Mutating a nanobody against a thioesterase domain-containing protein

The target is a thioesterase domain-containing protein from Paenibacillaceae.

Target sequence: MNMPLDWEAYAQKLEQSVRGTFWEELGAKLVSLSEDKVMISLEAEDRHLNHIGILHGGVHASLLDNVMGLAAMIARPNDRIVTTNLNVHYVAPLKKGTNYAVGEVLHLSRKIVTTQGRLYSEEGGVGSFGTGSYRLI

Starting nanobody, numbered sequentially along the chain: QVQLQESGGGLVQAGGSLRLSCAASGTDDDIEFEGWYRQAPGKEREFVATIFDDVAKSYADSVKGRFTISRDNAKNTVYLQMNSLKPEDTAVYYCAVRPEEDLLKQYWGQGTQVTVSS

Computed backbone of the complex, before any changes:
């Protein structure tokens, strides 16, 4: 897909389309996108933390799946896709506040988009990274 | 090897301005992340400002509104514009970068001293 001339208009359209979905409940926001790379952010709040006060491992996985899935959708804009594999490696705790996730396409085949992703604190530390596979349906 | 060279530090009176530069060399890859950090005597190093992929900027609360991070992609150089400087800003300032192809590797400069006198 060629990227829209106005990514802000695309971001608004995306946010409208995800109303009432898990994306909205999570609180993710689109930061930037290109042909095969996406960045999203999360302003993490108390509801995103586990019982010891760090970002819940499920939130890490959710951000990575969302950002890698969006990268796959942009690479295959005329197809519907579903997650078929999500692999997450947790390397450091993350906290309340701004966190950034980056997803990018590693490989396109006819039926599968293979991606990688990484989740950073706003301070530049890496909290987790992983891979995702997305199948056309 | 990525190498970083900070410059622009020095002595300045309170209320003044400085602009720090961090030039990266030794990589052909785009830089996904650049950041500035500082360490005052007797304190732990703290985050000051970061920029991801030339678009997402973040600042420590203590410097918001006074400091601006920016990048010159042609020069592989990141800048920290520091305005309205206070004695509390006195520290050694370090830059750090992460080339796009290095998932977990972050490279650090040797630091530049900033001293703000009252």
């Amino acid at each position: 897909m060629n990227m829209p001339l106005d990514w802000e208009a695309y971001a608004q359209k995306l946010e409208q389309s995800v109303r009432g979905t898990f994306w909205e409940e999570l609180g993710a926001k689109l930061v930037s996108l290109s042909e095969d790379k996406v960045m999203i952010s999360l302003e993490a709040e108390d509801r995103h933390l586990n019982h010891i006060g760090i970002l819940h491992g499920g939130v890490h996985a959710s951000l990575l799946d969302n950002v890698m899935g969006l990268a796959a959708m942009i690479a295959r804009p005329n197809d519907r896709i579903v997650t078929t594999n999500l692999n997450v490696h947790y390397v450091a705790p993350l906290k309340k506040g701004t966190n950034y996730a980056v997803g990018e396409v590693l490989h396109l085949s006819r039926k599968i988009v293979t991606t990688q992703g990484r989740l950073y604190s706003e301070e530049g530390g890496v909290g987790s990274f992983g891979t995702g596979s997305y199948r056309l349906i | 090897q990525v190498q970083l060279q900070e410059s622009g530090g020095g002595l300045v009176q309170a209320g003044g301005s400085l602009r720090l530069s961090c030039a990266a060399s030794g990589t052909d890859d785009d830089i996904e992340f650049e950041g500035w950090y500082r360490q005052a005597p007797g304190k732990e190093r703290e985050f000051v400002a970061t920029i991801f992929d030339d678009v997402a900027k973040s600042y420590a609360d203590s410097v918001k509104g006074r400091f601006t991070i920016s990048r010159d992609n042609a020069k592989n150089t990141v800048y920290l514009q520091m305005n309205s400087l206070k004695p509390e800003d006195t520290a050694v300032y370090y830059c750090a970068v992460r080339p796009e192809e290095d998932l977990l590797k972050q490279y650090w400069g040797q630091g530049t001293q900033v001293t703000v006198s009252s």

Every structure and every effect on binding described here is computed, not measured.

Q: In the starting binder, Phe33 touches target Gly124, while Thr50 hydrogen-bonds to the backbone of target Glu122 and rests against Glu123. What do F33H and T50K do?

A: Predicted affinity decreases sharply, and the starting design remains the parent sequence. No reliable binding arrangement emerges, so contacts cannot show which mutation is responsible.

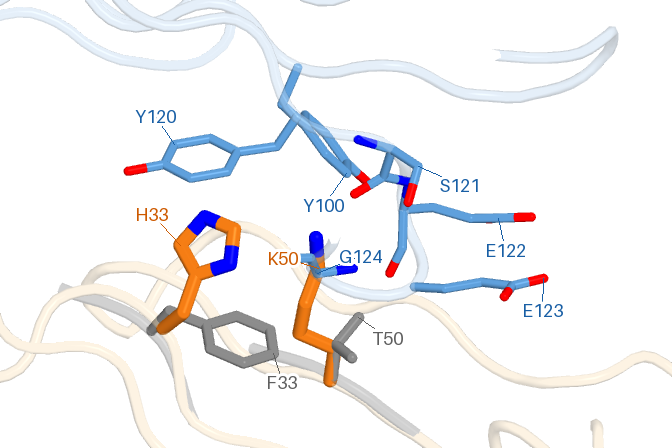
T50K and F33H overlaid on the parent pose, with old side chains gray, new ones orange and target residues, including Glu122 and Gly124, blue. The close-ups each come from a single predicted structure, whose polar contacts are dashed; the text follows the consensus of the predictions, so the two can differ.

Q: Binder Asp53 forms a salt bridge with target Lys37 and touches Met39. What if D53W is combined with T50H?

A: The pair is predicted to diminish binding greatly and leaves the pose uncertain. Both designs so far enlarge binder Thr50, which may have little room to spare.

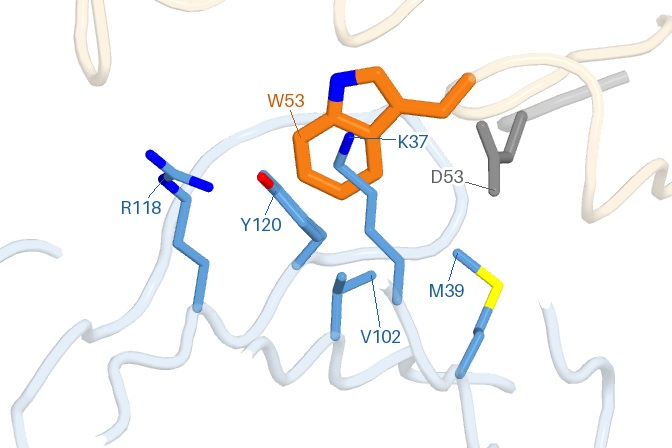
D53W near target Lys37, Met39 and Val102.

Q: Binder Ser58 hydrogen-bonds to target Tyr100 and Glu122. How does S58T fare alongside T50A?

A: This design is expected to reduce affinity. Thr58 bonds to the backbone of target Glu122 but no longer to Tyr100, and Ala50 lacks the hydroxyl for its own backbone bond. Either loss could matter.

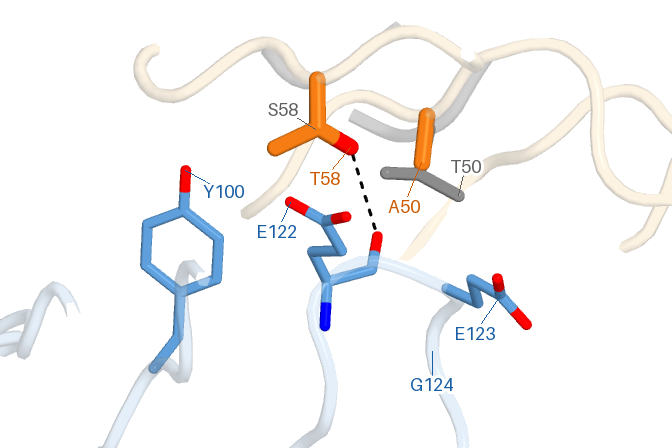
S58T and T50A beside target Tyr100, Glu122 and Glu123.

Q: Binder Glu32 forms salt bridges with target Lys37 and Arg118 and hydrogen-bonds to Tyr120, while lying near the like-charged Glu104. What follows from E32D with S58N?

A: Predicted affinity increases, making this the new parent sequence. The shorter Asp32 keeps those bonds, nestles against target Val102 and Tyr120, and avoids Glu104, plausibly easing repulsion. Asn58 retains the bond to target Tyr100, and binder Ile31 and Asp53 gain hydrogen bonds. Neither mutation can be credited alone.

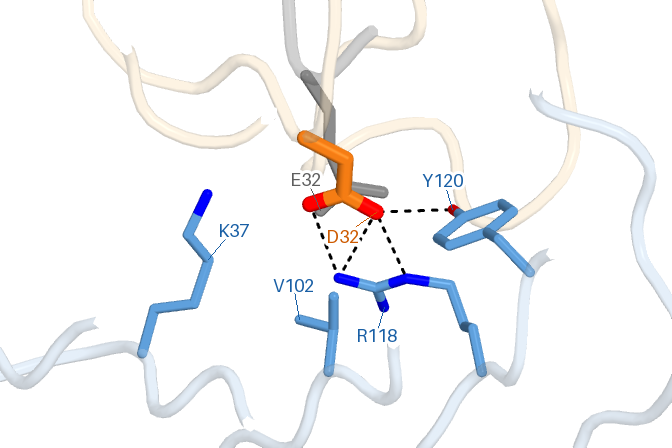
E32D among target Lys37, Val102, Arg118 and Tyr120.

Q: Binder Asp32 now holds those salt bridges, and Ala56 touches target Tyr100. What about D32S with A56T?

A: A large drop in affinity is predicted, with no dependable pose. Serine cannot form salt bridges, a likely cost, although the branched Thr56 may also fit poorly.

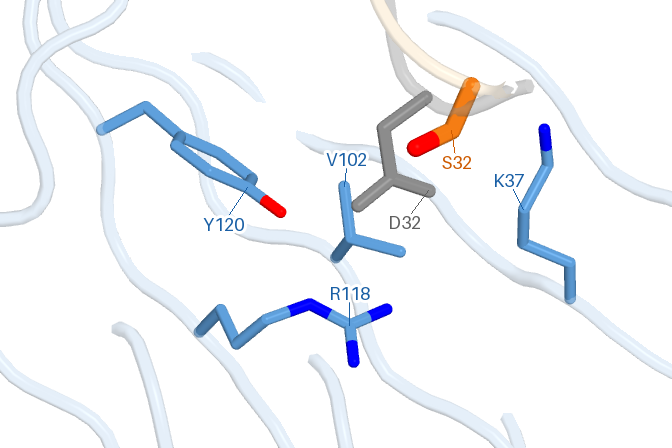
D32S facing target Lys37 and Arg118.

Q: Binder Glu100 pairs with target Lys37, close to Glu104. What happens when E100D accompanies T50Y, at the contact with target Glu122?

A: Predicted affinity falls steeply, and the binder cannot be placed with confidence. Another bulky replacement for Thr50 fits the crowding idea, without clearing E100D.

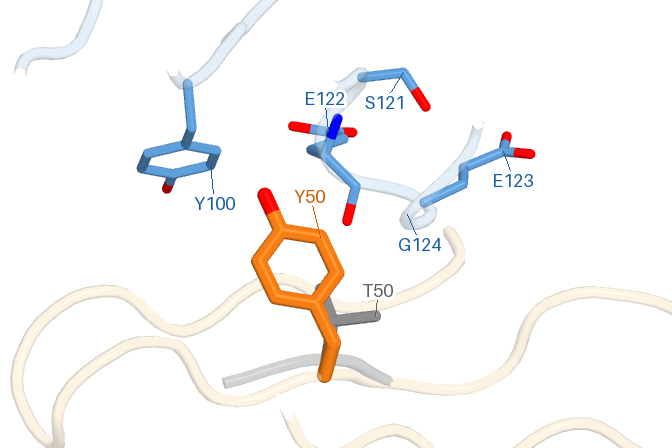
T50Y overlaid on the parent pose near target Glu122 and Glu123.

Q: Binder Phe52 lies against target Met39, Tyr100, Tyr120 and Glu122. Binder Arg98 touches target Tyr120 and Val126, and binder Leu104 meets target Phe129. What do F52H, R98S and L104R do?

A: They are expected to reduce affinity severely. The new contacts are uncertain, but each mutation plausibly disrupts nonpolar packing.

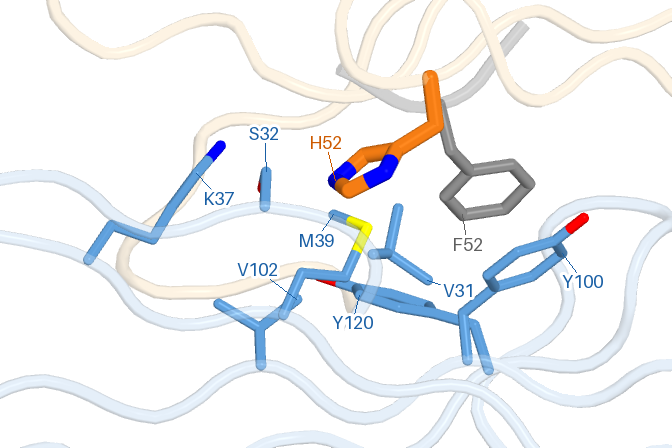
F52H overlaid on the parent pose among target Met39, Tyr100 and Tyr120.

Q: F52K puts a charge in place of that phenyl ring, and E100Q neutralizes a partner of target Lys37. What is the result?

A: Modelled binding is far weaker, with no settled pose. Burying lysine among largely nonpolar side chains may be costly, though its effect is not isolated.

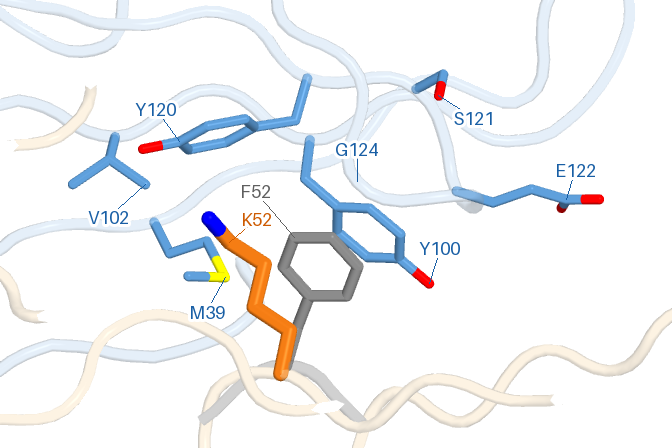
F52K overlaid on the parent pose near target Met39, Tyr100 and Tyr120.

Q: Binder Asn58 hydrogen-bonds to target Tyr100 and touches Glu122. How does N58H fare with E100L, which also removes the acid facing target Lys37?

A: Predicted affinity decreases. His58 bonds to both target Tyr100 and Glu122, and Leu100 contacts target Lys37, Val102 and Glu104. However, Lys37 loses its salt bridges to binder positions 32 and 100, which may outweigh the gains.

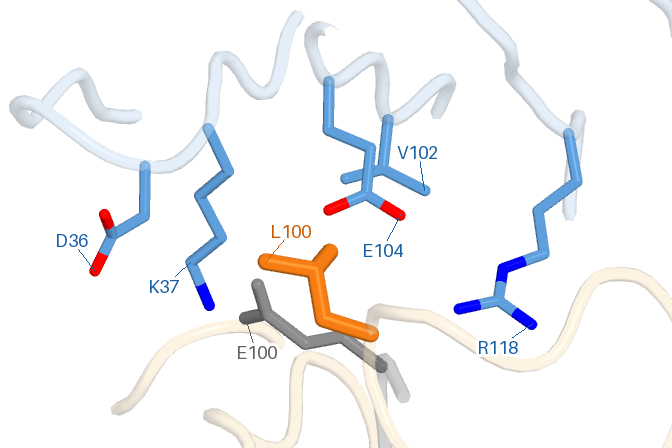
E100L beside target Lys37, Val102 and Glu104.

Q: Binder Phe33 rests against target Tyr120 and Gly124. What if F33V is paired with N58K, beside target Tyr100?

A: Together they are predicted to diminish binding strongly. Without a trustworthy pose, the cost cannot be divided between losing a ring and adding a long, charged side chain.

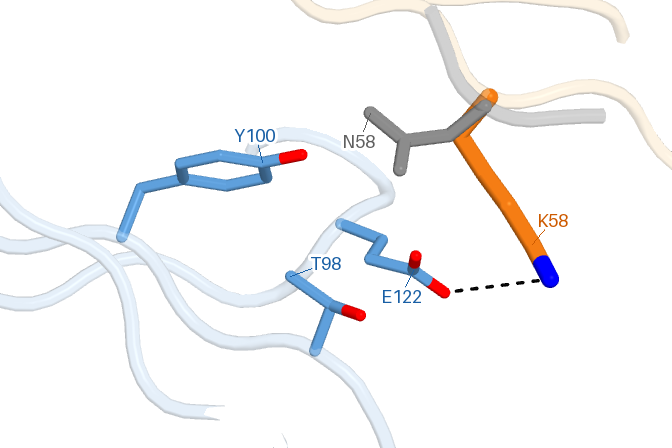
N58K near target Thr98, Tyr100 and Glu122.

Q: Binder Ala56 and Leu104 touch target Tyr100 and Phe129, respectively. What comes of A56F and L104M?

A: Expected affinity is much lower, and the pose is unresolved. Methionine is a fairly conservative replacement, so crowding by Phe56 seems the likelier cause.

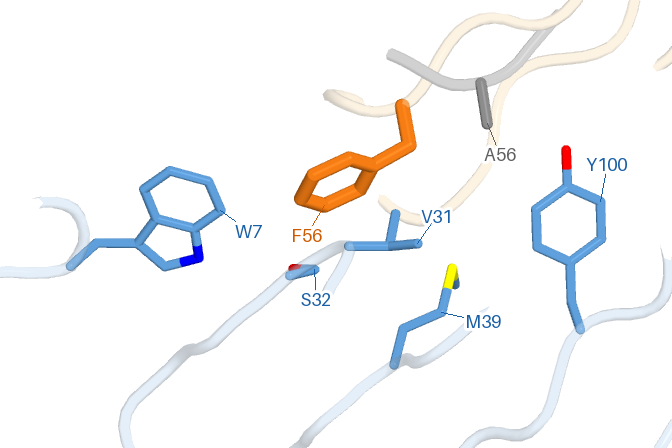
A56F near target Met39 and Tyr100.

Q: Binder Phe52, Asn58 and Arg98 between them cover target Tyr100 and Tyr120. What is the effect of F52V, N58I and R98Y?

A: Predicted affinity decreases greatly, again without a reliable complex. Valine offers less surface than phenylalanine and isoleucine's side chain cannot hydrogen-bond, so several losses may add up.

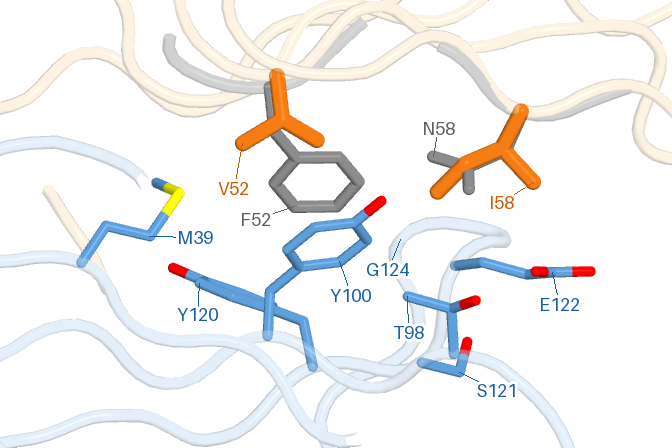
F52V and N58I overlaid on the parent pose around target Tyr100 and Glu122.

Q: Binder Asp32 pairs with target Lys37 and Arg118, while binder Phe33 covers target Tyr120 and Gly124. What do D32W and F33N do?

A: They are expected to reduce affinity. Trp32 touches target Lys37, Met39 and Val102, but probably cannot make up for the lost salt bridges, and Asn33 only grazes the target.

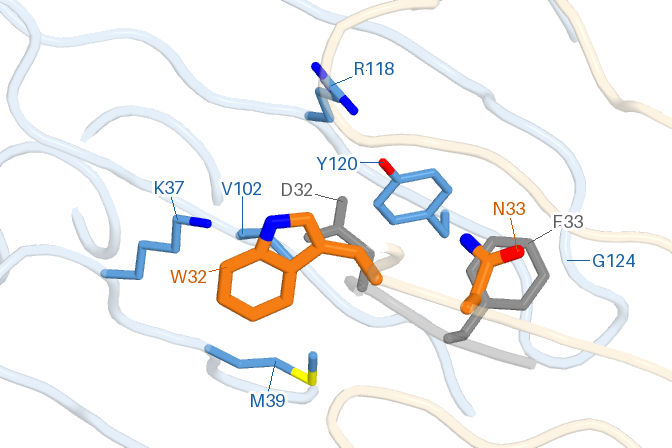
D32W and F33N near target Lys37, Arg118 and Tyr120.

Q: Binder Asp53 bonds to target Ser32 and Lys37 and touches Met39. What happens when D53W joins F33V, next to target Tyr120?

A: This pair is predicted to boost binding greatly, and the design becomes the parent sequence. Trp53 spreads across target Ser32, Lys37, Val38, Met39 and Val102, while Val33 keeps the contacts of Phe33. Target Lys37 now pairs with binder Asp30 instead of Asp32.

The broad indole ring plausibly drives the gain, though no design isolates it. Both mutations appear earlier in poorly ranked designs, which casts suspicion on their partners there, T50H and N58K.

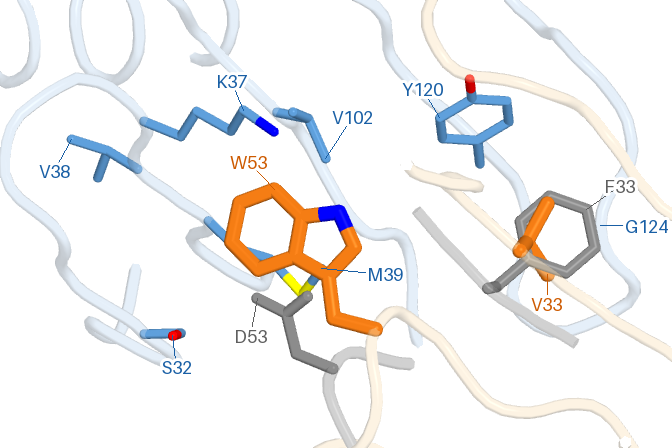
D53W and F33V with target Lys37, Met39, Val102 and Tyr120.

Q: Binder Leu103 contacts target Arg118 and Phe129, while binder Asn58 and Glu100 still bond to target Tyr100 and Lys37, respectively. What about N58K, E100S and L103N?

A: Predicted affinity drops sharply. Lys58 gains a salt bridge to target Glu122 but loses Tyr100, Ser100 makes scant contact, and Asn103 has no stable partner. The new charge pair apparently cannot offset these losses.

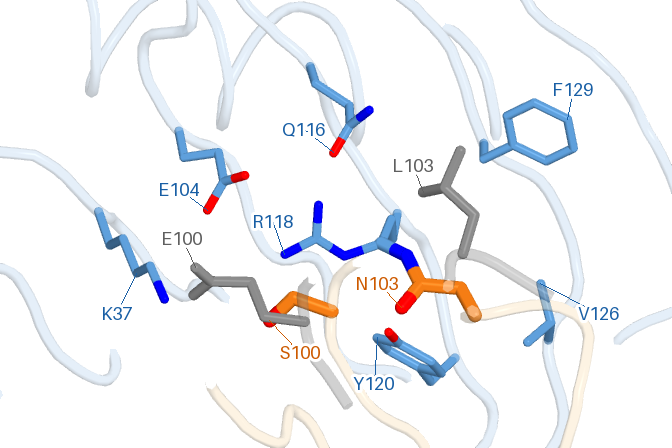
E100S and L103N near target Lys37, Arg118 and Phe129.

Q: Binder Asp30 and Trp53 both engage target Lys37, and binder Arg98 hydrogen-bonds to the backbone of target Gly124. How do D30W, W53Y and R98Y fare?

A: They are predicted to diminish binding. Trp30 loses the salt bridge, Tyr53 reaches only target Lys37 and Met39, and Tyr98 lacks the backbone bond. Each may contribute.

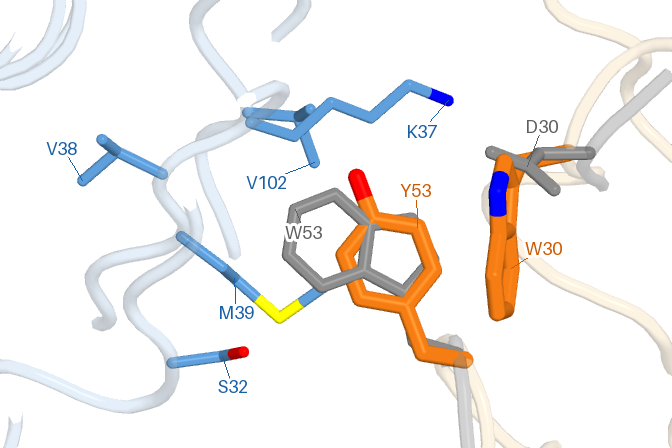
W53Y and D30W beside target Lys37 and Met39.

Q: Binder Val55 only brushes target Val31 and Ser32. What if V55L comes with R98W, replacing the arginine bonded to target Gly124?

A: A large decrease in affinity is predicted. Leu55 remains peripheral, while Trp98 touches target Tyr120, Gly124 and Gly125 without the hydrogen bond. Binder Leu104 also leaves target Phe129, suggesting that the bulky ring disturbs the binder's CDR3 loop.

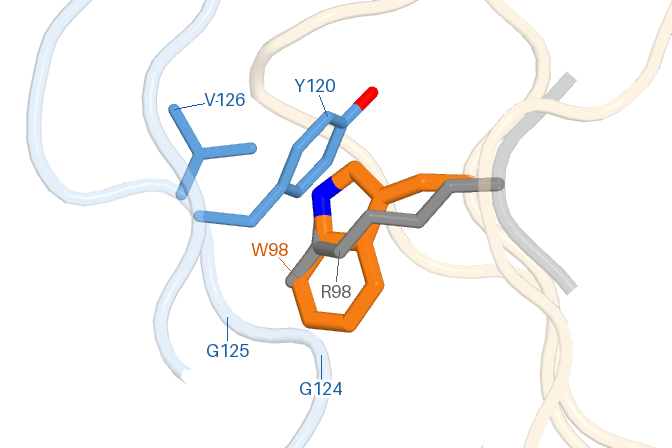
R98W beside target Tyr120, Gly124, Gly125 and Val126.

Q: Binder Glu34 has no lasting target contact, Glu100 sits by target Lys37 and Glu104, and binder Leu103 meets target Arg118 and Phe129. What do E34M, E100A and L103V do?

A: They are expected to enhance affinity, and all three are kept. Val103 adds target Tyr120 and Val126 to the leucine's contacts. Ala100 gives up a salt bridge but may relieve repulsion from target Glu104. Met34 still has no steady partner, so contacts do not explain any part it plays.

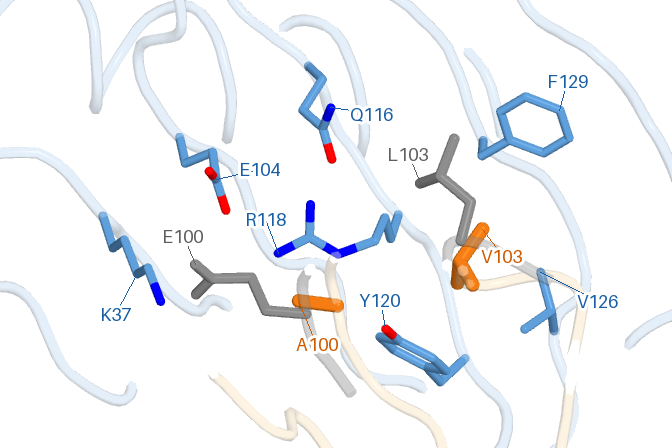
L103V and E100A near target Glu104, Arg118, Val126 and Phe129.

This last design is the best overall, with far higher predicted affinity than the start. It carries E32D, F33V, E34M, D53W, S58N, E100A and L103V.

Final sequence: QVQLQESGGGLVQAGGSLRLSCAASGTDDDIDVMGWYRQAPGKEREFVATIFWDVAKNYADSVKGRFTISRDNAKNTVYLQMNSLKPEDTAVYYCAVRPAEDVLKQYWGQGTQVTVSS

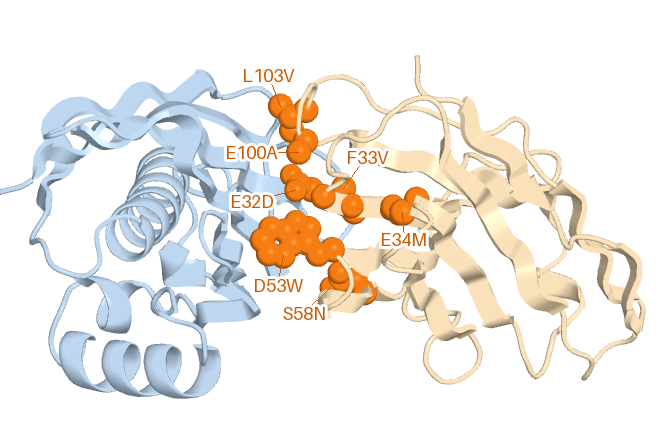
The final complex, with the target pale blue, the binder pale orange and mutated side chains as orange spheres.

Against this target, the predictions favor nonpolar coverage of the strands: binder Phe52 and Trp53 around target Met39, binder Val33 against target Tyr120, and binder Val103 and Leu104 around target Phe129. They also favor short acidic side chains at binder positions 30 and 32, facing target Lys37 and Arg118, whereas the acid at binder position 100 appears dispensable in the final design. Binder Tyr37, Thr50 and Arg98 hydrogen-bond to the backbone of the target loop from Glu122 to Gly124, and a neutral, polar Asn58 suits target Tyr100.

The predictions disfavor designs that replace binder Thr50, Phe52 or Arg98, remove the charge at 32, enlarge Ala56, place lysine at 58 or make 103 polar. Because every design combines mutations, these preferences are inferred from patterns across designs.